# Single-residue changes in a nanobody designed against dihydroorotate dehydrogenase

The nanobody covered a surface of Pseudomonadota dihydroorotate dehydrogenase built from helices, strands and connecting loops, where aromatic side chains lay among polar and charged ones. All structures and binding outcomes described here were computed predictions rather than measurements.

Target sequence: MIFKIVPRPEWEAQSGDYHGSAHDRADGFLHFSTAAQLPETLRLYYAGQDDLMLVAVEADALGAALKWERSQSRAEDFPHLYAPLSCDAMKWARPLLRKPDGSFDIPL

Starting nanobody sequence: QLQLVESGGGLVQAGGSMRLSCAASGSISTSDMGWHRQAPGKQRELVAAIFPAGTNYDDSVKGRFTISRDNTKNTVYLQMNSLKVEDTAVYYCARPRWGRSDPDYWGQGTQVTVSS

Residues are numbered sequentially along each chain, without an antibody numbering scheme. At the start, all three of the binder's complementarity-determining regions (CDRs) met the target. CDR1 reached target His23 and Tyr45, CDR2 lay mainly along target Arg43 to Tyr45, and CDR3 rested on target Phe29, His31, Ser71 and His80. The binder's framework residue Leu46 touched target Ser73. Each variant made one change to the incumbent, the best binder design up to that point.

(1) Swapped into the starting design, Asn56→Ser in CDR2 boosted predicted binding. The asparagine had hydrogen-bonded to target Arg43 and leaned on Leu44, whereas the shorter serine only grazed target Glu40, Arg43 and Ser73. These sparser contacts did not explain the gain. The variant became the incumbent.

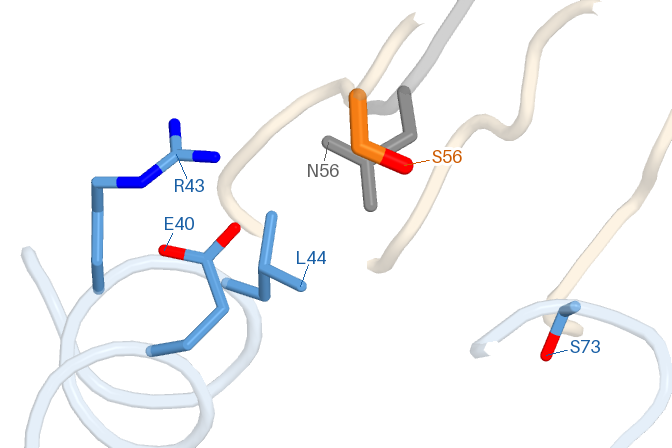
Asn56→Ser, with the old side chain in gray, the new one in orange and target Glu40, Arg43, Leu44 and Ser73 in blue. The close-ups each come from a single predicted structure, whose polar contacts are dashed; the description keeps to bonds found in a majority of the models.

(2) For predicted binding, Phe51→Leu in CDR2 was strongly detrimental. The phenylalanine had nestled against target Leu44, Tyr45, Ser73 and Arg74, bridging two stretches of the surface. With leucine, the binder could not be placed reliably. A smaller, branched side chain probably could not span the site as the flat ring did, and Phe51 stayed.

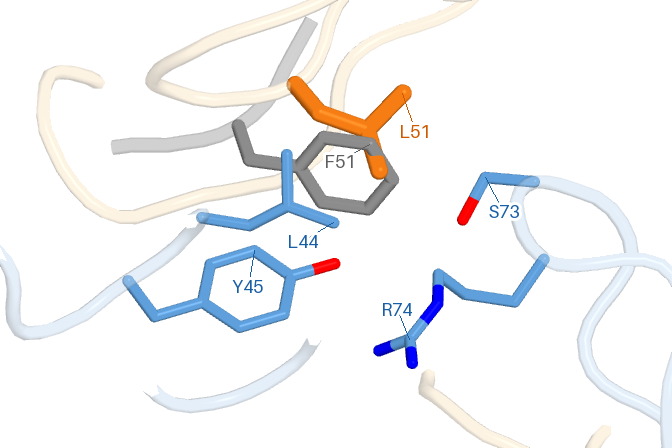
Phe51→Leu beside target Leu44, Tyr45, Ser73 and Arg74.

(3) With Arg100→Ile in CDR3, the binder was predicted to bind about as tightly as before. The arginine had sat near the like charge of target Lys67. Isoleucine packed against that lysine, and its backbone hydrogen-bonded to target Tyr82. Removing the apparent repulsion brought no net benefit, so the change was not kept.

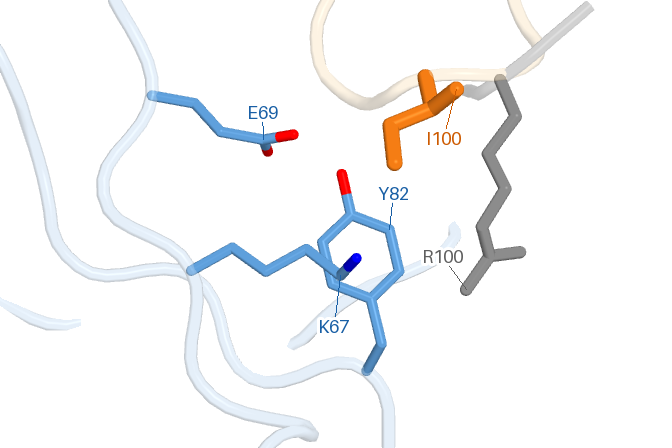
Arg100→Ile with target Lys67, Glu69 and Tyr82.

(4) Introduced into the incumbent, Gly99→Leu in CDR3 impaired modelled binding. The glycine had only brushed target Asp27 and Phe29, and the leucine variant gave no dependable binding geometry. The loop may have needed glycine's backbone freedom at this point. The incumbent stood.

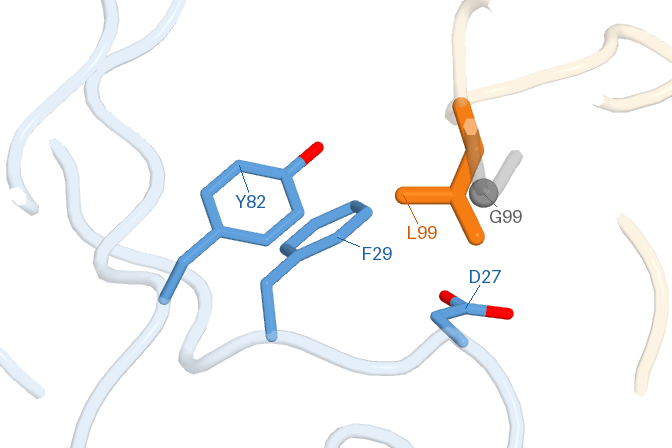
Gly99→Leu with target Asp27, Phe29 and Tyr82.

(5) For computed binding, Asp32→His in CDR1 was highly detrimental. The aspartate had fitted against target Tyr45 and Ser73 and hydrogen-bonded to both, while the histidine variant's position on the target was uncertain. A bulkier, largely neutral ring was probably a poor substitute for a carboxylate beside these hydroxyl-bearing residues. The change was discarded.

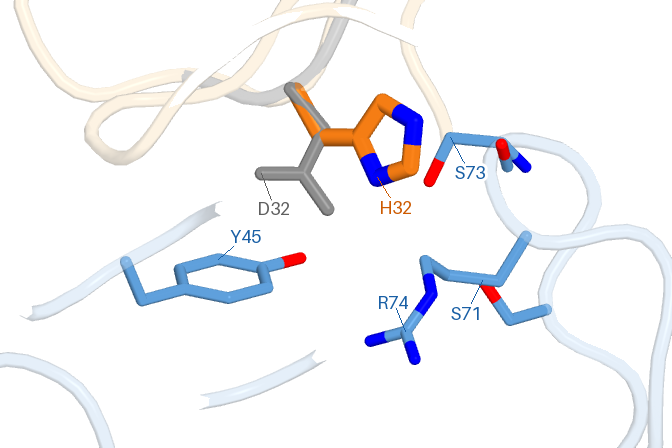
Asp32→His, with the variant laid onto the earlier design's pose, beside target Tyr45, Ser71, Ser73 and Arg74.

(6) With Arg95→Lys in CDR3, the modelled binder held the target roughly as tightly. The arginine had made glancing contact with target Gln72. Lysine preserved the positive charge but found no consistent partner, and the loss of so light a contact seemed to cost little. Arg95 was retained.

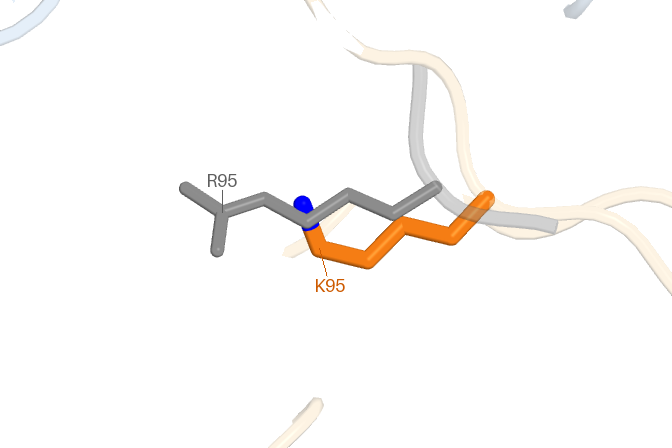
Arg95→Lys, with no target residue near enough to be drawn.

(7) Placed in the incumbent, Arg97→Gln in CDR3 left predicted binding essentially unaltered. This arginine had also just skimmed target Gln72, and glutamine made no persistent contact. The positive charge here apparently contributed little to the interface. The change was not carried forward.

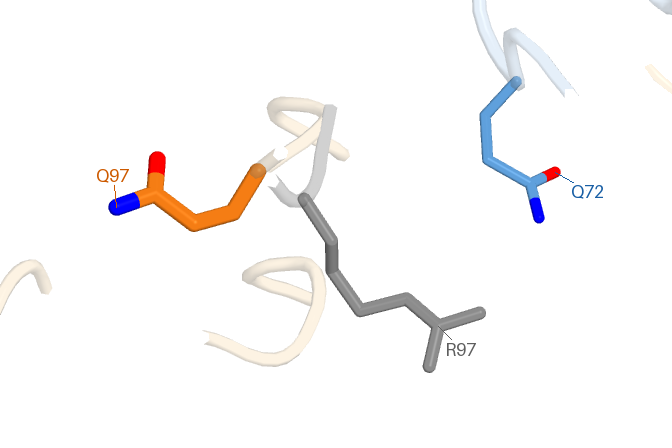
Arg97→Gln near target Gln72.

(8) For modelled binding, Trp98→Ile in CDR3 was severely detrimental. The tryptophan had lain against target Asp27, Phe29, His31 and His80, a ring-rich patch well suited to a broad indole. No reliable complex emerged with isoleucine, which presumably offered too little surface and of a different shape. Trp98 stayed.

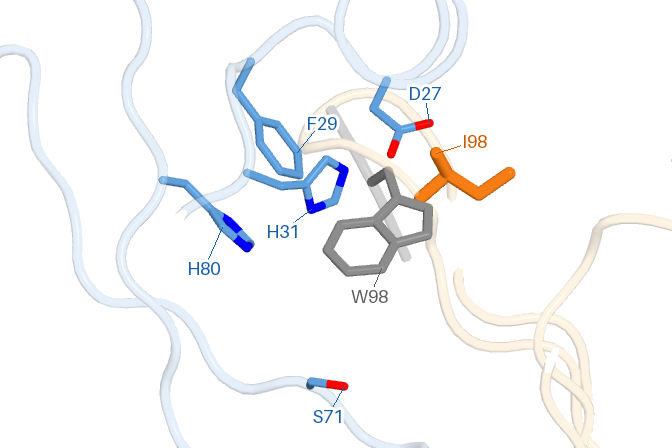
Trp98→Ile among target Asp27, Phe29, His31, Ser71 and His80.

(9) With Ala49→Asn in CDR2, the binder was predicted to bind less tightly. The alanine had rested on target Ser73. Asparagine kept that contact and added a hydrogen bond to the serine's backbone, but binder Leu46 lost its packing against the same residue. The new bond may not have repaid that loss and the cost of burying an amide, and Ala49 was kept.

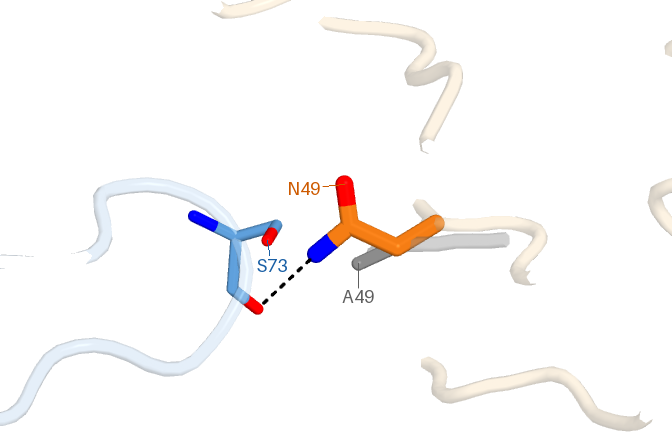
Ala49→Asn next to target Ser73.

(10) Swapped into the incumbent, Phe51→Tyr in CDR2 impaired computed binding. The original ring's contacts with target Leu44, Tyr45, Ser73 and Arg74 gave way to an uncertain placement of the binder. The penalty was smaller than with leucine, suggesting that the ring was useful but an added hydroxyl was poorly accommodated. The incumbent was unchanged.

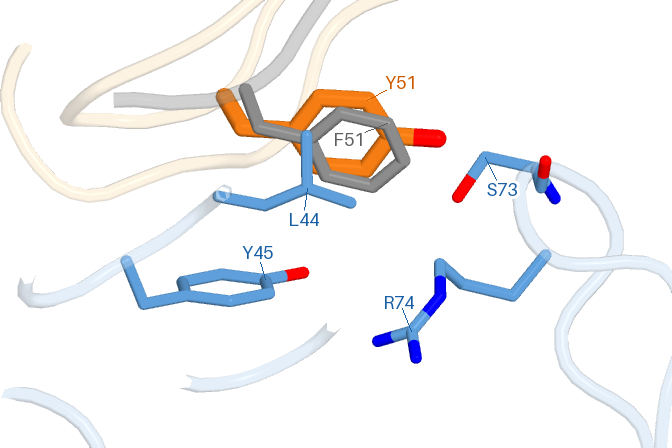
Phe51→Tyr beside target Leu44, Tyr45, Ser73 and Arg74.

(11) For predicted binding, Thr55→Pro in CDR2 was strongly detrimental. The threonine's backbone had hydrogen-bonded to target Arg43, and the proline variant could not be positioned with confidence. Proline lacks an amide hydrogen and restricts backbone angles, either of which could have disrupted this stretch of the loop. Thr55 remained.

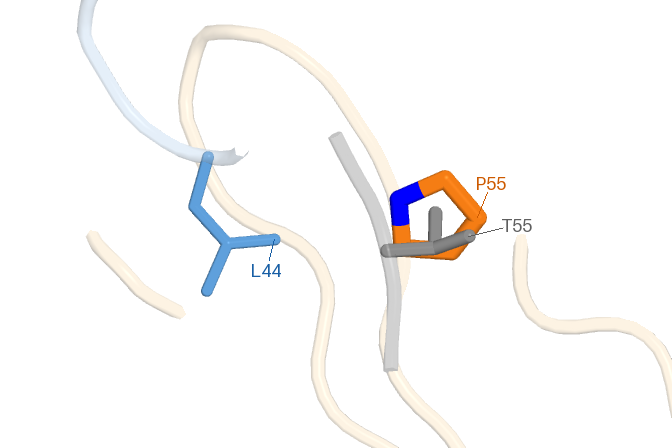
Thr55→Pro near target Leu44.

(12) With Asp32→Glu in CDR1, the binder was predicted to bind much more tightly. Aspartate had packed against and hydrogen-bonded to target Tyr45 and Ser73, whereas glutamate kept only the hydrogen bond to Ser73. Elsewhere, binder Arg95 gained a salt bridge with target Asp27, and binder Leu46 gained packing against target Gln72. Binder Ala49 and Phe51 drew away from target Ser73, and Phe51 also from target Arg74. The extra methylene may have let the binder settle differently while retaining a carboxylate, so that the benefit arose at other positions. This variant, which also carried Ser56, became the incumbent.

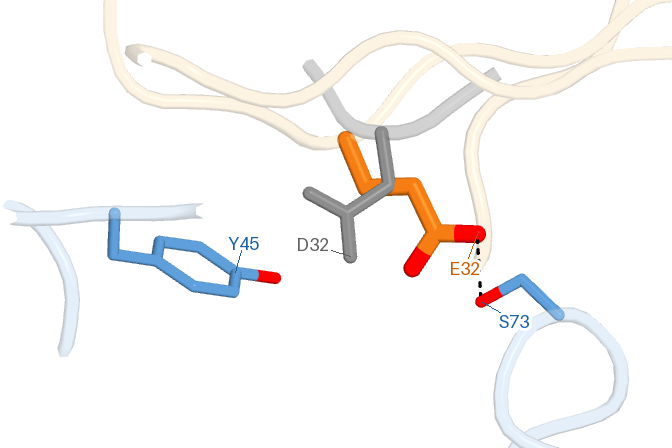
Asp32→Glu with target Tyr45 and Ser73.

(13) Introduced into the new incumbent, Arg100→Phe in CDR3 greatly impaired modelled binding. The arginine had lightly touched target Trp68 and Glu69, and phenylalanine grazed only Glu69. Binder Phe51 regained target Ser73, while binder Ala53 lost its contact with target Ala47. Since isoleucine had been tolerated earlier, charge loss alone was a doubtful explanation, and the ring's bulk or the rearranged interface may have mattered. Arg100 was retained.

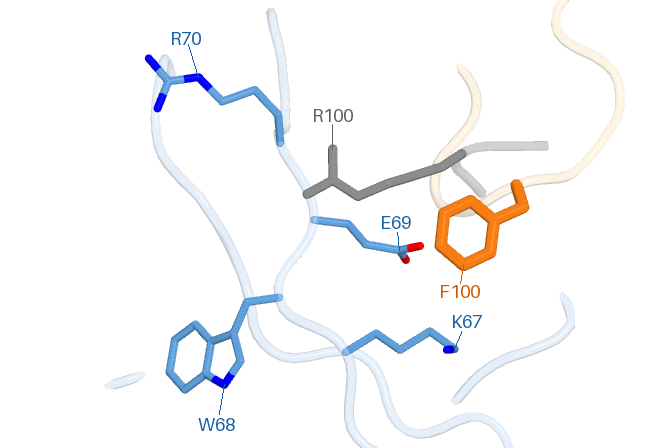
Arg100→Phe with target Lys67, Trp68, Glu69 and Arg70.

(14) For computed binding, Gly99→Ala in CDR3 was highly detrimental. In this incumbent the glycine had skimmed target Glu69 and Tyr82, and alanine pressed more closely on Glu69. Binder Glu32 gained a hydrogen bond to target Tyr45 and binder Ala53 met target Tyr46, but binder Leu46 lost target Gln72. So large a penalty despite added contacts again hinted at a backbone requirement. The change was dropped.

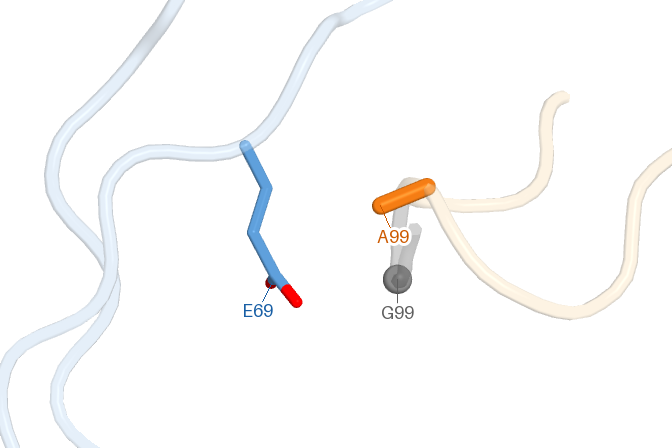
Gly99→Ala near target Glu69, with the old binder laid onto the new pose.

(15) With Gly99→Tyr, the binder was expected to bind less tightly. Like glycine, tyrosine only brushed target Glu69 and Tyr82, adding a faint contact with Lys67, while binder Trp98 gained packing against target Glu69. The large ring cost less than alanine's methyl group, which argued against simple crowding. Gly99 stayed.

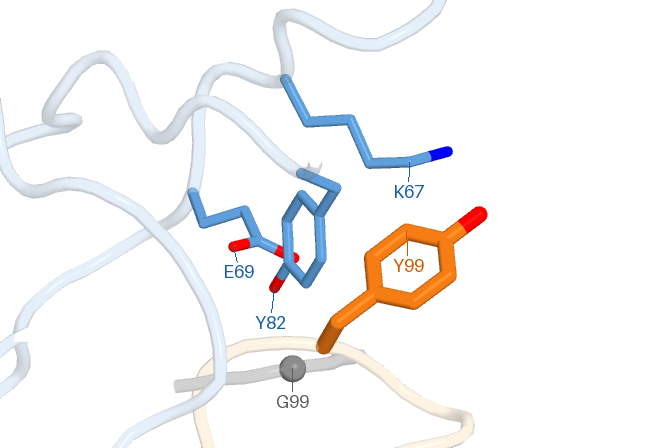
Gly99→Tyr with target Lys67, Glu69 and Tyr82.

(16) Placed in the incumbent, Gly99→Gln sharply impaired predicted binding. Glutamine kept glycine's marginal contact with target Glu69 and lost the one with Tyr82, too small a difference to explain the result. Leucine, alanine, tyrosine and glutamine had all fared worse, consistent with a loop conformation that favored glycine next to binder Trp98. The incumbent stood.

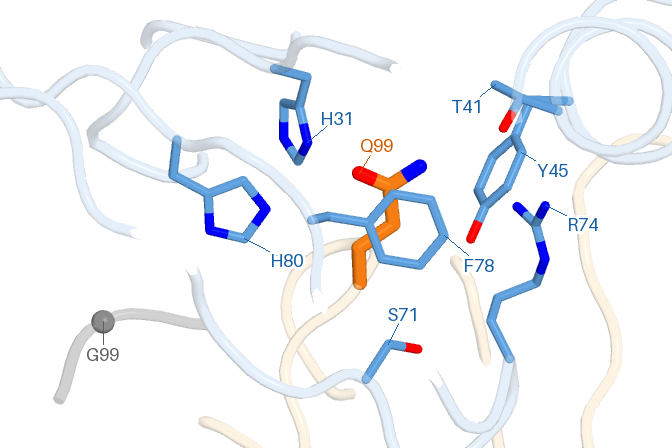
Gly99→Gln, with the old binder laid onto the new pose, shown with target His31, Thr41, Tyr45, Ser71, Arg74, Phe78 and His80.

(17) For modelled binding, Thr55→Val in CDR2 was neutral. Both of these similarly shaped residues made only slight contact with target Arg43 and Leu44. The threonine hydroxyl therefore seemed dispensable, supporting a backbone explanation for the earlier proline result. The change was not adopted.

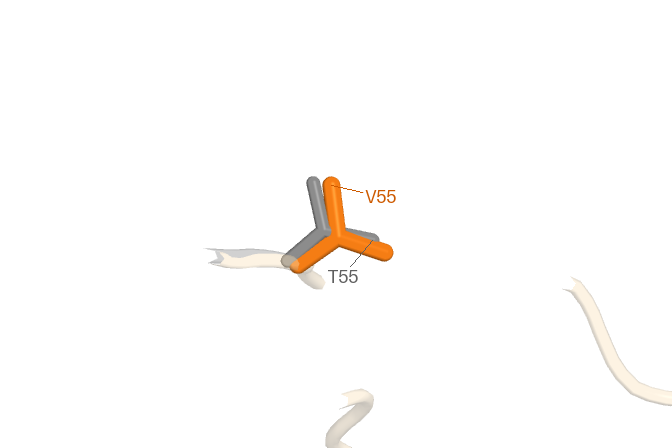
Thr55→Val, with no target residue close enough to be shown.

The best design overall was variant 12, which combined Asn56→Ser with Asp32→Glu. Its predicted binding was far better than that of the starting nanobody, although its interface was modelled with only moderate confidence.

Final nanobody sequence: QLQLVESGGGLVQAGGSMRLSCAASGSISTSEMGWHRQAPGKQRELVAAIFPAGTSYDDSVKGRFTISRDNTKNTVYLQMNSLKVEDTAVYYCARPRWGRSDPDYWGQGTQVTVSS

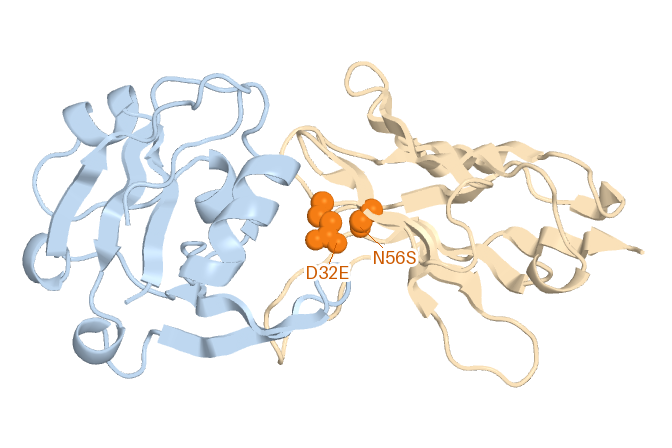
The whole final complex, with the target in pale blue, the binder in pale orange and the changed side chains, Glu32 and Ser56, as orange spheres.

Against this target, the predictions favored two aromatic anchors on the binder: Trp98 against target Asp27, Phe29, His31, Ser71 and His80, and Phe51 against target Leu44 and Tyr45. Binder Pro52 and Ala53 also covered target Tyr45, while the backbones of binder Ala53 and Gly54 hydrogen-bonded to that of target Leu44, though these three binder positions were never varied. The preferred polar arrangement was a glutamate at binder position 32, bonded to target Ser73 and accompanied by a salt bridge from binder Arg95 to target Asp27. Lysine at position 95 was tested only before that bridge appeared.

Around these anchors, the predictions favored small binder residues: alanine at 49, serine at 56 and especially glycine at 99. They tolerated valine at 55, glutamine at 97 and isoleucine at 100 without gain. They disfavored aliphatic replacements for either anchor, a hydroxyl on the ring at 51, histidine at 32, asparagine at 49, proline at 55, phenylalanine at 100 and every side chain tried at 99.